The starting design is a nanobody set against a DUF433 domain-containing protein from Cyanobacteriota. Its CDR2 lies where target strands meet helices, and its CDR3 reaches along an arginine-rich surface nearby. All structures and binding effects here are predicted, and nothing has been measured.

Target: MSQIEIHSITLPLKVDEAGGIRVGQTRVTLDSLLVAYQSGSTPEEIAVQYPTLTLAEIYAGITYYLTHPQQVEEYLDQRRHQAEHRRQQIARDNNLVGLRQRLLDRRQS

Starting design: EVQLLESGGGLVQPGGSLRLSCAASGFDLNKYLLSWVRQAPGKGPEWVSGILVLLDLTYYADSVKGRFTISRDNSKNTLYLQMNSLRAEDTAVYYCARTELRVDDDPPHFDYRGQGTLVTVSS

Modelled complex:
């Protein structure tokens, strides 16, 4: 009878250059995976939705969330805050472009 | 005042080891990706390694996997890069940088505050 060895599992989560977390060797983010999970999708349904992910990678991402819920929720909140701040900055920049055009129009008069 | 100060570079033979340090202050490390970025002479910057401090998740470039290890000591606000099995192609100025977390695919903005630390790997 062979002896059972308990091997560690490498977490299939990788940080990208923007500080986002990608699942496996894919462009699928932990954010997208967890949104689907929190909306009621089963891991098996998520695997159909994200065919580049293996079921093992999906379960690993969900397990990471379930074992670190406070830190993962803070990470998700920070990313939502950064996205909202960027949308507001773009809107302000667009307003400045409109003002600049009105000032240039005065010069033509 | 935000500080990111690199140290620990030097001249080392191929196969040797160095440990780089980055002293960080003036910001909440948990809100940032902290990175080592290197620039070899005549080349663009290369993202070598990073750590998302809040979740203790790391990144390594393929060229350094298995040889380099990023770590931190929150009690000292210090980021480390342990470099083993050094090769001539690792010769570069190494910078410590921070990046605000992002949701989109925009290119990352590395915020550098130090002058870097030179690593030269030569026989």
């Amino acid at each position: 009878m062979s002896q059972i060895e308990i091997h560690s599992i490498t977490l299939p989560l990788k940080v990208d250059e923007a500080g986002g977390i990608r699942v496996g060797q894919t462009r699928v983010t932990l954010d997208s995976l967890l949104v689907a999970y929190q909306s009621g999708s089963t891991p098996e349904e998520i695997a159909v939705q994200y065919p580049t992910l293996t079921l093992a990678e999906i379960y690993a991402g969900i397990t990471y969330y379930l074992t670190h819920p406070q830190q993962v929720e803070e990470y998700l909140d920070q990313r939502r805050h950064q996205a909202e701040h960027r949308r507001q900055q773009i809107a302000r920049d667009n307003n400045l472009v409109g003002l600049r055009q009105r000032l240039l129009d005065r010069r033509q008069s | 005042e935000v500080q990111l100060l690199e140290s620990g570079g030097g001249l080392v033979q191929p196969g040797g080891s160095l440990r780089l340090s980055c002293a960080a202050s003036g910001f909440d490390l948990n809100k940032y990706l902290l990175s080592w970025v290197r620039q070899a002479p005549g080349k663009g910057p290369e993202w070598v390694s990073g750590i998302l401090v809040l979740l203790d998740l790391t990144y390594y470039a393929d060229s350094v996997k298995g040889r380099f290890t990023i770590s931190r000591d929150n009690s000292k606000n210090t980021l480390y890069l342990q470099m083993n099995s050094l090769r001539a192609e690792d010769t570069a100025v190494y910078y410590c940088a921070r990046t605000e977390l992002r949701v989109d695919d925009d290119p990352p903005h590395f915020d550098y505050r130090g002058q870097g630390t030179l690593v030269t790997v030569s026989s």

Numbering is sequential along each chain, with no antibody scheme. Binder Leu52, Leu54, Leu55 and Leu57 cover a largely hydrophobic patch that includes target Val15, Ile21, Tyr64, Val72 and Tyr75. Binder Leu33 rests on the target's Glu17–Gly19 loop, while CDR3 aspartates form salt bridges with target Arg22, Arg27 and Arg86.

Round 1, Leu52Ile + Tyr59Ser + Glu100Gln, ranks better than the start and is carried forward. Ile52 keeps leucine's contacts with target Val15, Ile21 and Tyr75. The small Ser59, also in CDR2, adds a hydrogen bond to the backbone of target Val15. In CDR3, Gln100 settles against target Gln82, while Arg102 loses target Ala18. The new hydrogen bond may help, but no swap is tested alone.

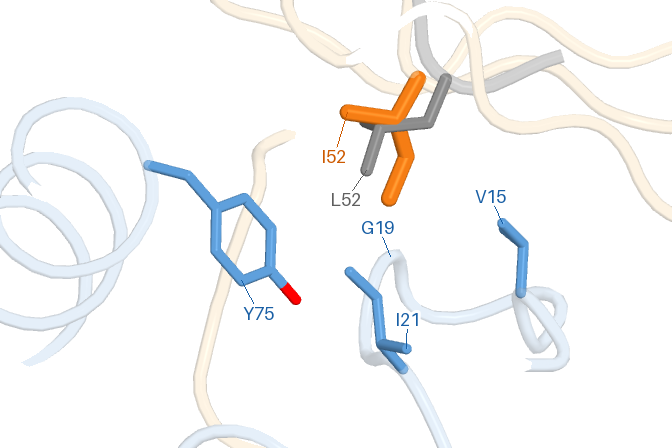
Leu52Ile, with the old side chain gray, the new one orange, and target Val15, Gly19, Ile21 and Tyr75 blue. Only one of the repeated predictions is pictured each time, with dashes for its possible hydrogen bonds; the description keeps to bonds found in a majority of the models.

Round 2 tries Leu54Asn, which ranks far worse than the best design so far. Leucine lies against target Gln71, Glu74 and Tyr75. Asparagine holds only Gln71, adding a hydrogen bond to its backbone. That bond apparently cannot replace nonpolar coverage of the helix.

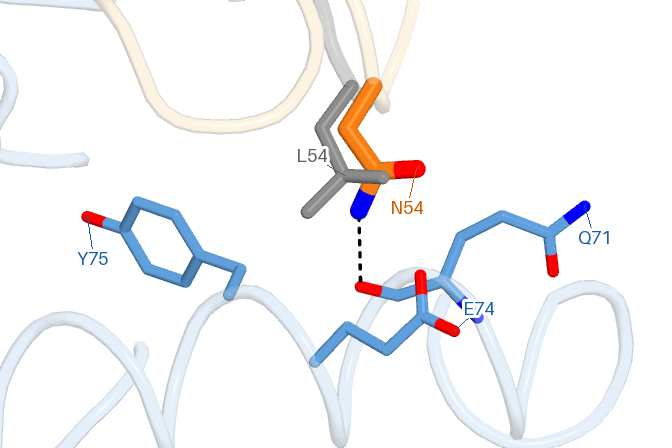
Leu54Asn beside target Gln71, Glu74 and Tyr75.

In round 3, Leu54Ser + Leu55His ranks far worse. The two leucines cover target Gln71, Val72, Glu74 and Tyr75, and the variant cannot be placed reliably. Losing hydrophobic surface is a plausible cause, though there are no trustworthy new contacts to inspect.

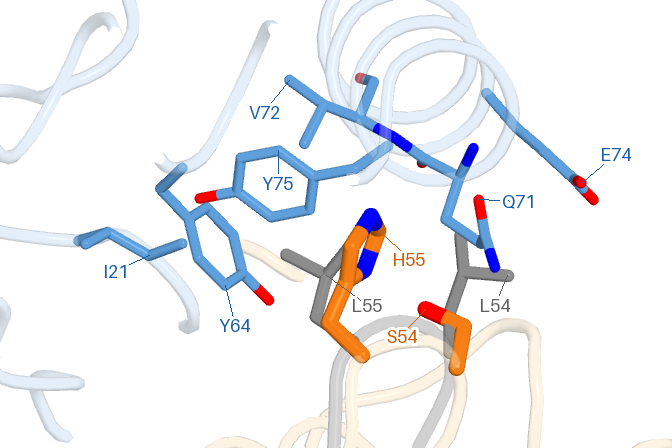
Leu54Ser + Leu55His laid onto the earlier pose, near target Tyr64, Gln71, Val72 and Tyr75.

Round 4 makes Gln100Glu and ranks better, becoming the best design so far. The restored glutamate only grazes target Ala18 and Gln82, where glutamine rested against Gln82, so contacts do not explain the gain. Negative charge may suit the arginine-rich surroundings. The benefit in round 1 thus probably comes from Ile52, Ser59 or both.

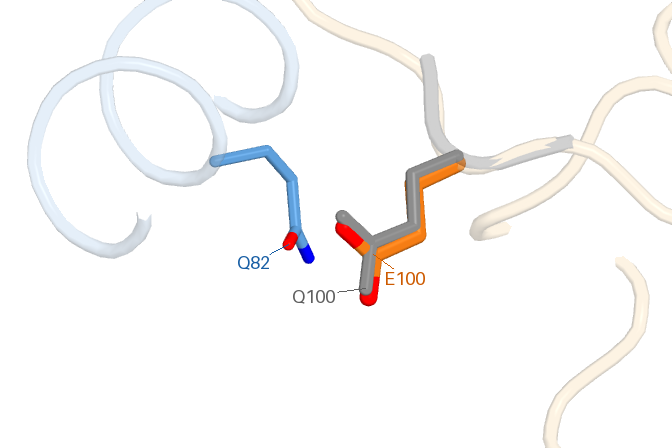
Gln100Glu next to target Gln82.

With Ser59Tyr + Leu101Ile + Val103Gly, round 5 ranks far worse, and no dependable pose emerges. The swaps remove the serine that bonds to target Val15, reshape a CDR3 side chain lying on target Gly19 and Tyr75, and strip away another lying on target Arg79. Any of these could be responsible.

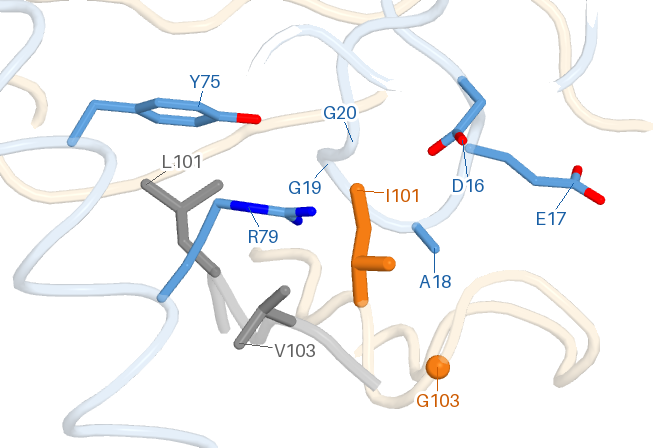
Leu101Ile + Val103Gly laid onto the earlier pose, near target Gly19, Tyr75 and Arg79.

Round 6, Leu33Tyr + Leu57Ile + Thr99Asn, ranks far worse. In CDR1, Tyr33 spreads further along the target loop and bonds to the backbone of target Asp16. Ile57 trades target Val15 for Leu13, Lys14 and Tyr64, and Asn99 stays peripheral. Binder Leu101 loses target Gly19, so the larger ring may be crowding it out despite the added contacts.

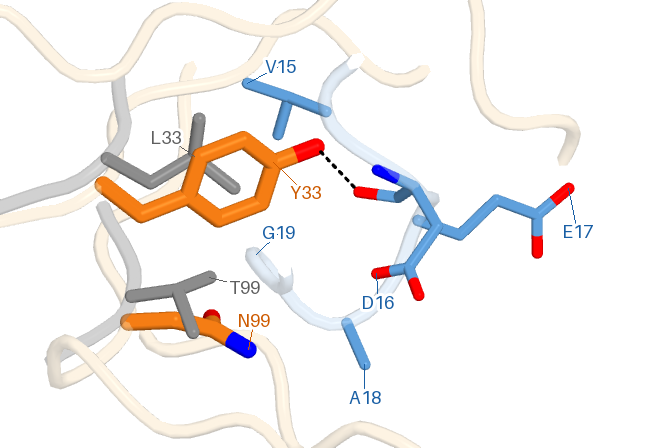
Leu33Tyr + Thr99Asn along target Val15 to Gly19.

Leu54Tyr + Val103Trp ranks far worse in round 7. Large aromatics replace compact side chains that sit on target Tyr75 and Arg79, respectively, and the binder's placement becomes uncertain. Excess bulk against the helix is a possible reason.

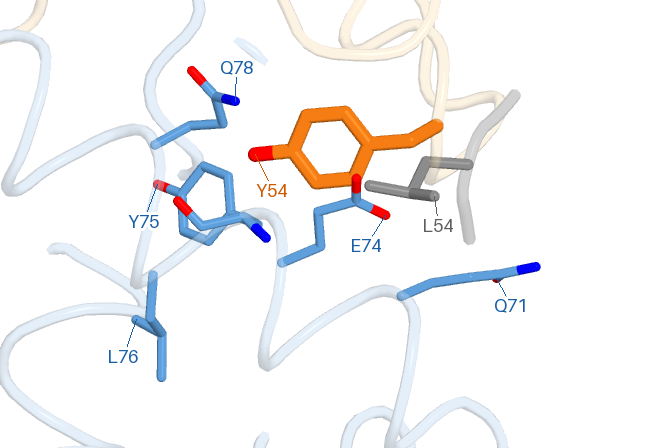
Leu54Tyr among target Gln71, Glu74, Tyr75 and Gln78.

Round 8 combines Ile52Leu + Arg102Tyr + Val103Ser and ranks far worse. Leu52 and Tyr102 keep their predecessors' partners. Ser103 still touches target Arg79 but loses valine's backbone-to-backbone hydrogen bond with it. So small a contact change does not readily explain so large a drop.

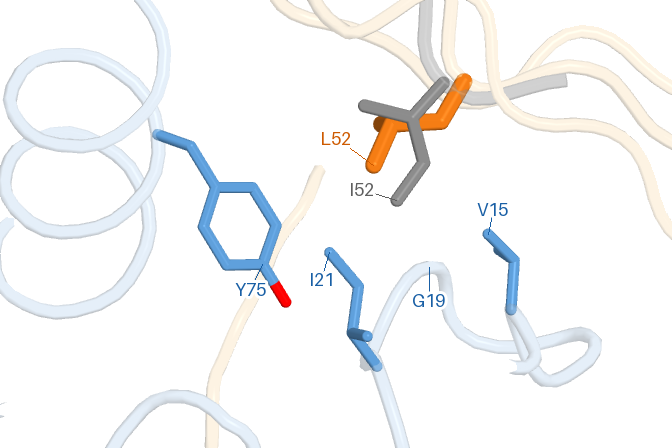
Ile52Leu facing target Val15, Gly19, Ile21 and Tyr75.

For round 9, Arg102Asn + Val103Asp, the ranking is far worse. Both original residues hydrogen-bond to target Arg79 through their backbones, whereas the replacements only skim the surface. Even near target arginines, an added acid does not seem to make up for a loosely seated CDR3.

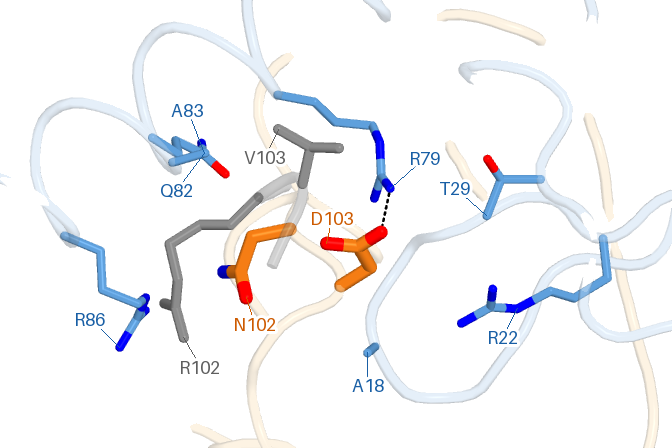
Arg102Asn + Val103Asp near target Ala18, Arg79, Gln82 and Arg86.

Round 10 brings Leu55Met + Glu100Thr, which ranks worse. Met55 keeps the backbone hydrogen bond to target Tyr64 and the contacts with Val72 and Tyr75, but leaves Gln71 to lean on Ile21 and Tyr64. Thr100 hardly reaches the target. Methionine's flexibility or the loss of charge at binder position 100 could be the cost, the latter agreeing with round 4.

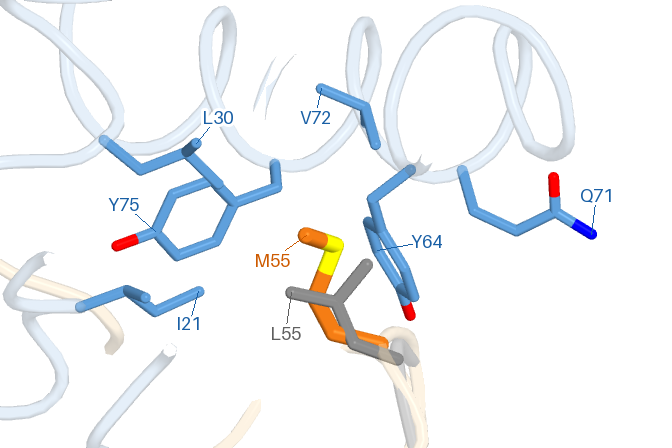
Leu55Met, with the old binder laid onto the new pose, near target Ile21, Tyr64, Val72 and Tyr75.

In round 11, Leu54Tyr alone ranks far worse. Leucine's fit against target Gln71, Glu74 and Tyr75 gives way to an unreliable pose, so this swap could by itself account for round 7. Taken with the asparagine result, it suggests the site needs both leucine's size and its nonpolar character.

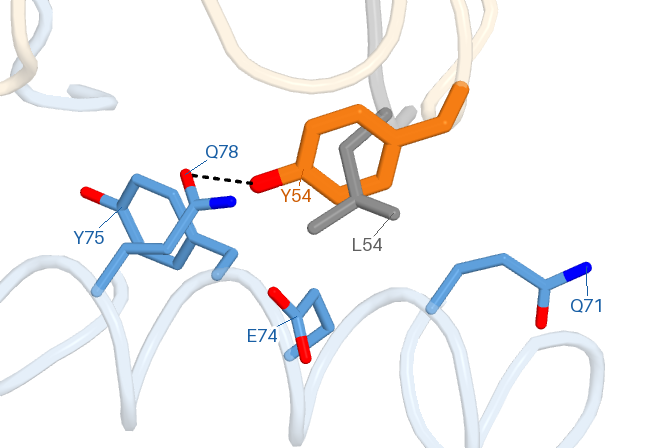
Leu54Tyr beside target Gln71, Glu74, Tyr75 and Gln78.

Round 12, Lys31Leu, ranks far worse. This CDR1 lysine rests on target Gln78, while leucine merely brushes Glu74, Gln78 and Gln82. A long side chain with a charged tip probably suits this polar helix face better than a branched hydrocarbon.

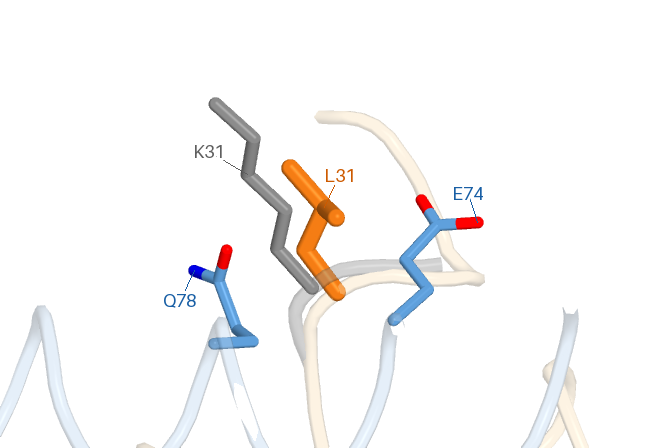
Lys31Leu opposite target Glu74 and Gln78.

Round 13 tries Leu57Phe + Glu100Tyr + Arg102Tyr and ranks far worse. Phe57 gains target Leu13 and Tyr64 but gives up Ile21, and Tyr100 meets target Gln82. Tyr102 lies along target Gln82, Ala83 and Arg86 without the backbone bond to Arg79. The added aromatic contact apparently fails to offset the lost interactions or the missing acid.

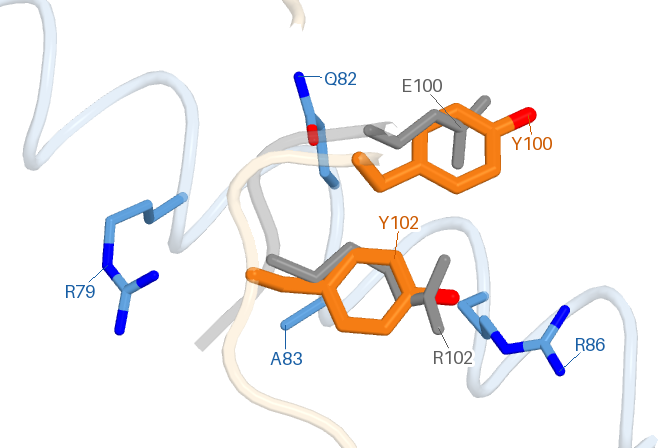
Glu100Tyr + Arg102Tyr along target Arg79, Gln82, Ala83 and Arg86.

Thr99Ser + Arg102Tyr + Val103Ser, in round 14, ranks worse. Ser99 remains marginal, but the backbone hydrogen bonds shift: Tyr102 bonds to target Gln82 and Ser103 to target Ala18, leaving binder Leu101 to bond with target Arg79. This rearranged CDR3 seems a poorer fit, though no single swap can be blamed.

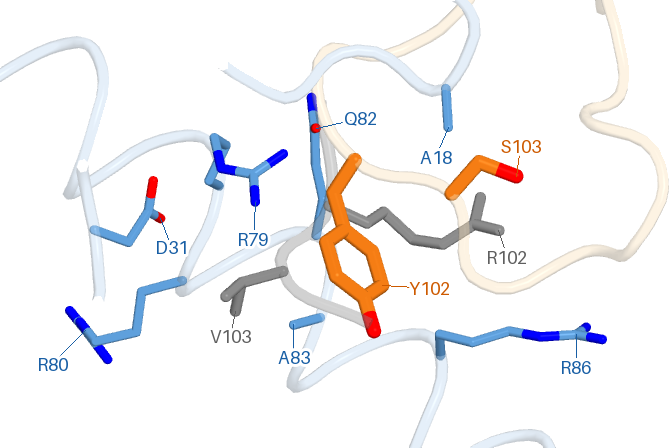
Arg102Tyr + Val103Ser near target Ala18, Arg79, Gln82 and Ala83.

Round 15, Asp105Thr + Pro107Glu, ranks better and is carried forward. Asp105, salt-bridged at the start, has no stable target partner going into this round, and neither does Pro107. Their replacements only graze target Ala18. The gains appear nearby, with binder Leu101 on target Arg79, binder Val103 on target Asp31, and binder Asp104 on target Ala83. The pair may act indirectly, letting CDR3 settle closer.

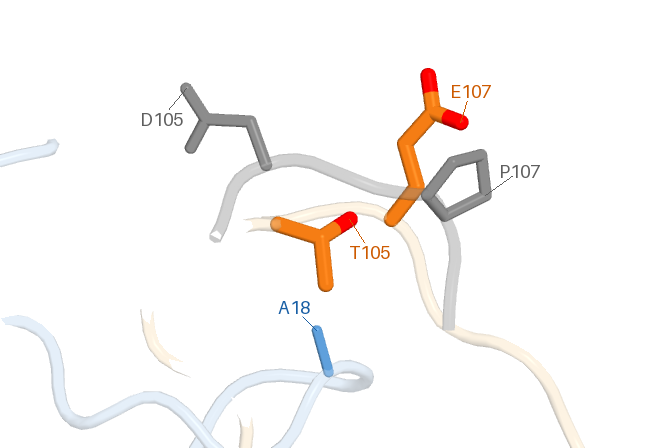
Asp105Thr + Pro107Glu beside target Ala18.

In round 16, Arg102Tyr + Asp104Asn + Glu107Lys ranks far worse. Tyr102 keeps the bond to target Arg79 and removes a close approach of like charges with target Arg86, but also loses that contact. Asn104 leaves target Ala83, Lys107 finds no lasting partner, and the other gains of round 15 disappear. A less acidic loop may be less welcome among the target's arginines.

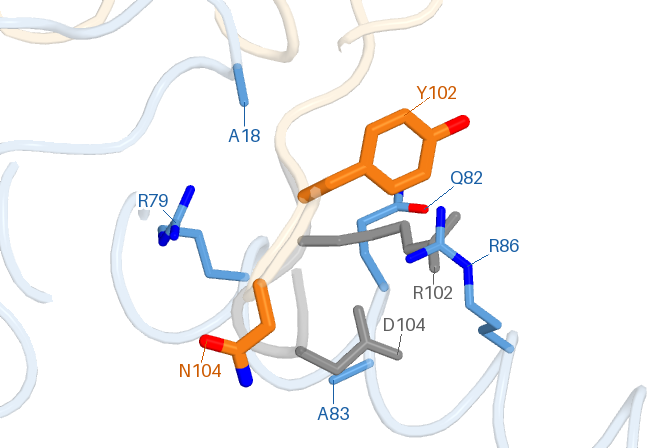
Arg102Tyr + Asp104Asn near target Arg79, Gln82, Ala83 and Arg86.

Round 17 makes Ile52His + Leu55Asn + Phe110His, which ranks far worse and yields no credible pose. Ile52 and Leu55 both sit on target Tyr75 and its hydrophobic neighbours, whereas Phe110 scarcely meets target Glu17. Polar groups in CDR2 are therefore the likelier cause, though the swaps are not separated.

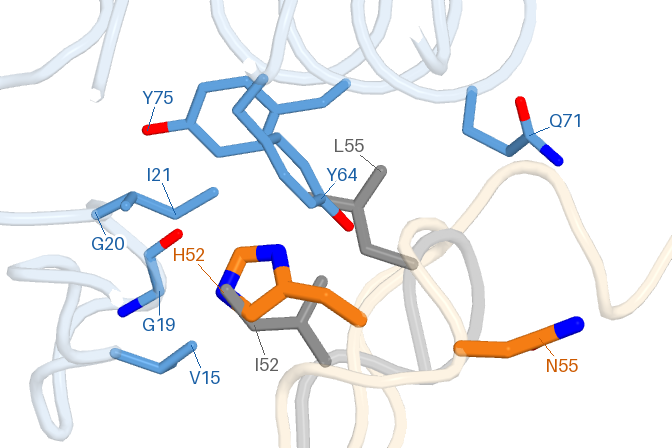
Ile52His + Leu55Asn among target Val15, Ile21, Tyr64 and Tyr75.

The best design overall comes from round 15 and carries Leu52Ile + Tyr59Ser + Asp105Thr + Pro107Glu. It ranks far better than the start, and its interface is predicted with confidence.

Final design: EVQLLESGGGLVQPGGSLRLSCAASGFDLNKYLLSWVRQAPGKGPEWVSGIIVLLDLTSYADSVKGRFTISRDNSKNTLYLQMNSLRAEDTAVYYCARTELRVDTDEPHFDYRGQGTLVTVSS

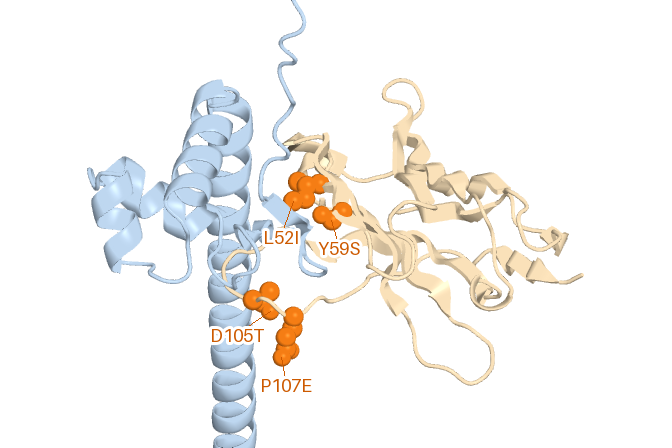
The whole final complex, with the target pale blue, the binder pale orange and side chains that differ from the start as orange spheres.

Against this target, the predictions favor an aliphatic CDR2, with Ile52, Leu54, Leu55 and Leu57 covering target Val15, Ile21, Val72 and Tyr75. Beside them, a small Ser59 bonds to the target strand's backbone. Single swaps give the clearest support for binder Leu54, for Lys31 against target Gln78, and for glutamate over glutamine at binder position 100. In CDR3, the favored arrangement holds Leu101, Arg102 and Val103 against the helix around target Arg79, with backbone hydrogen bonds from the latter two. The loop stays acidic overall, with Asp106 paired to target Arg27.

The predictions disfavor polar or aromatic replacements for binder Leu54, leucine at binder position 31, and combinations that make the CDR2 cluster polar or replace binder Arg102 or Val103. Extra contacts alone are a poor guide, since several variants add them and still rank worse.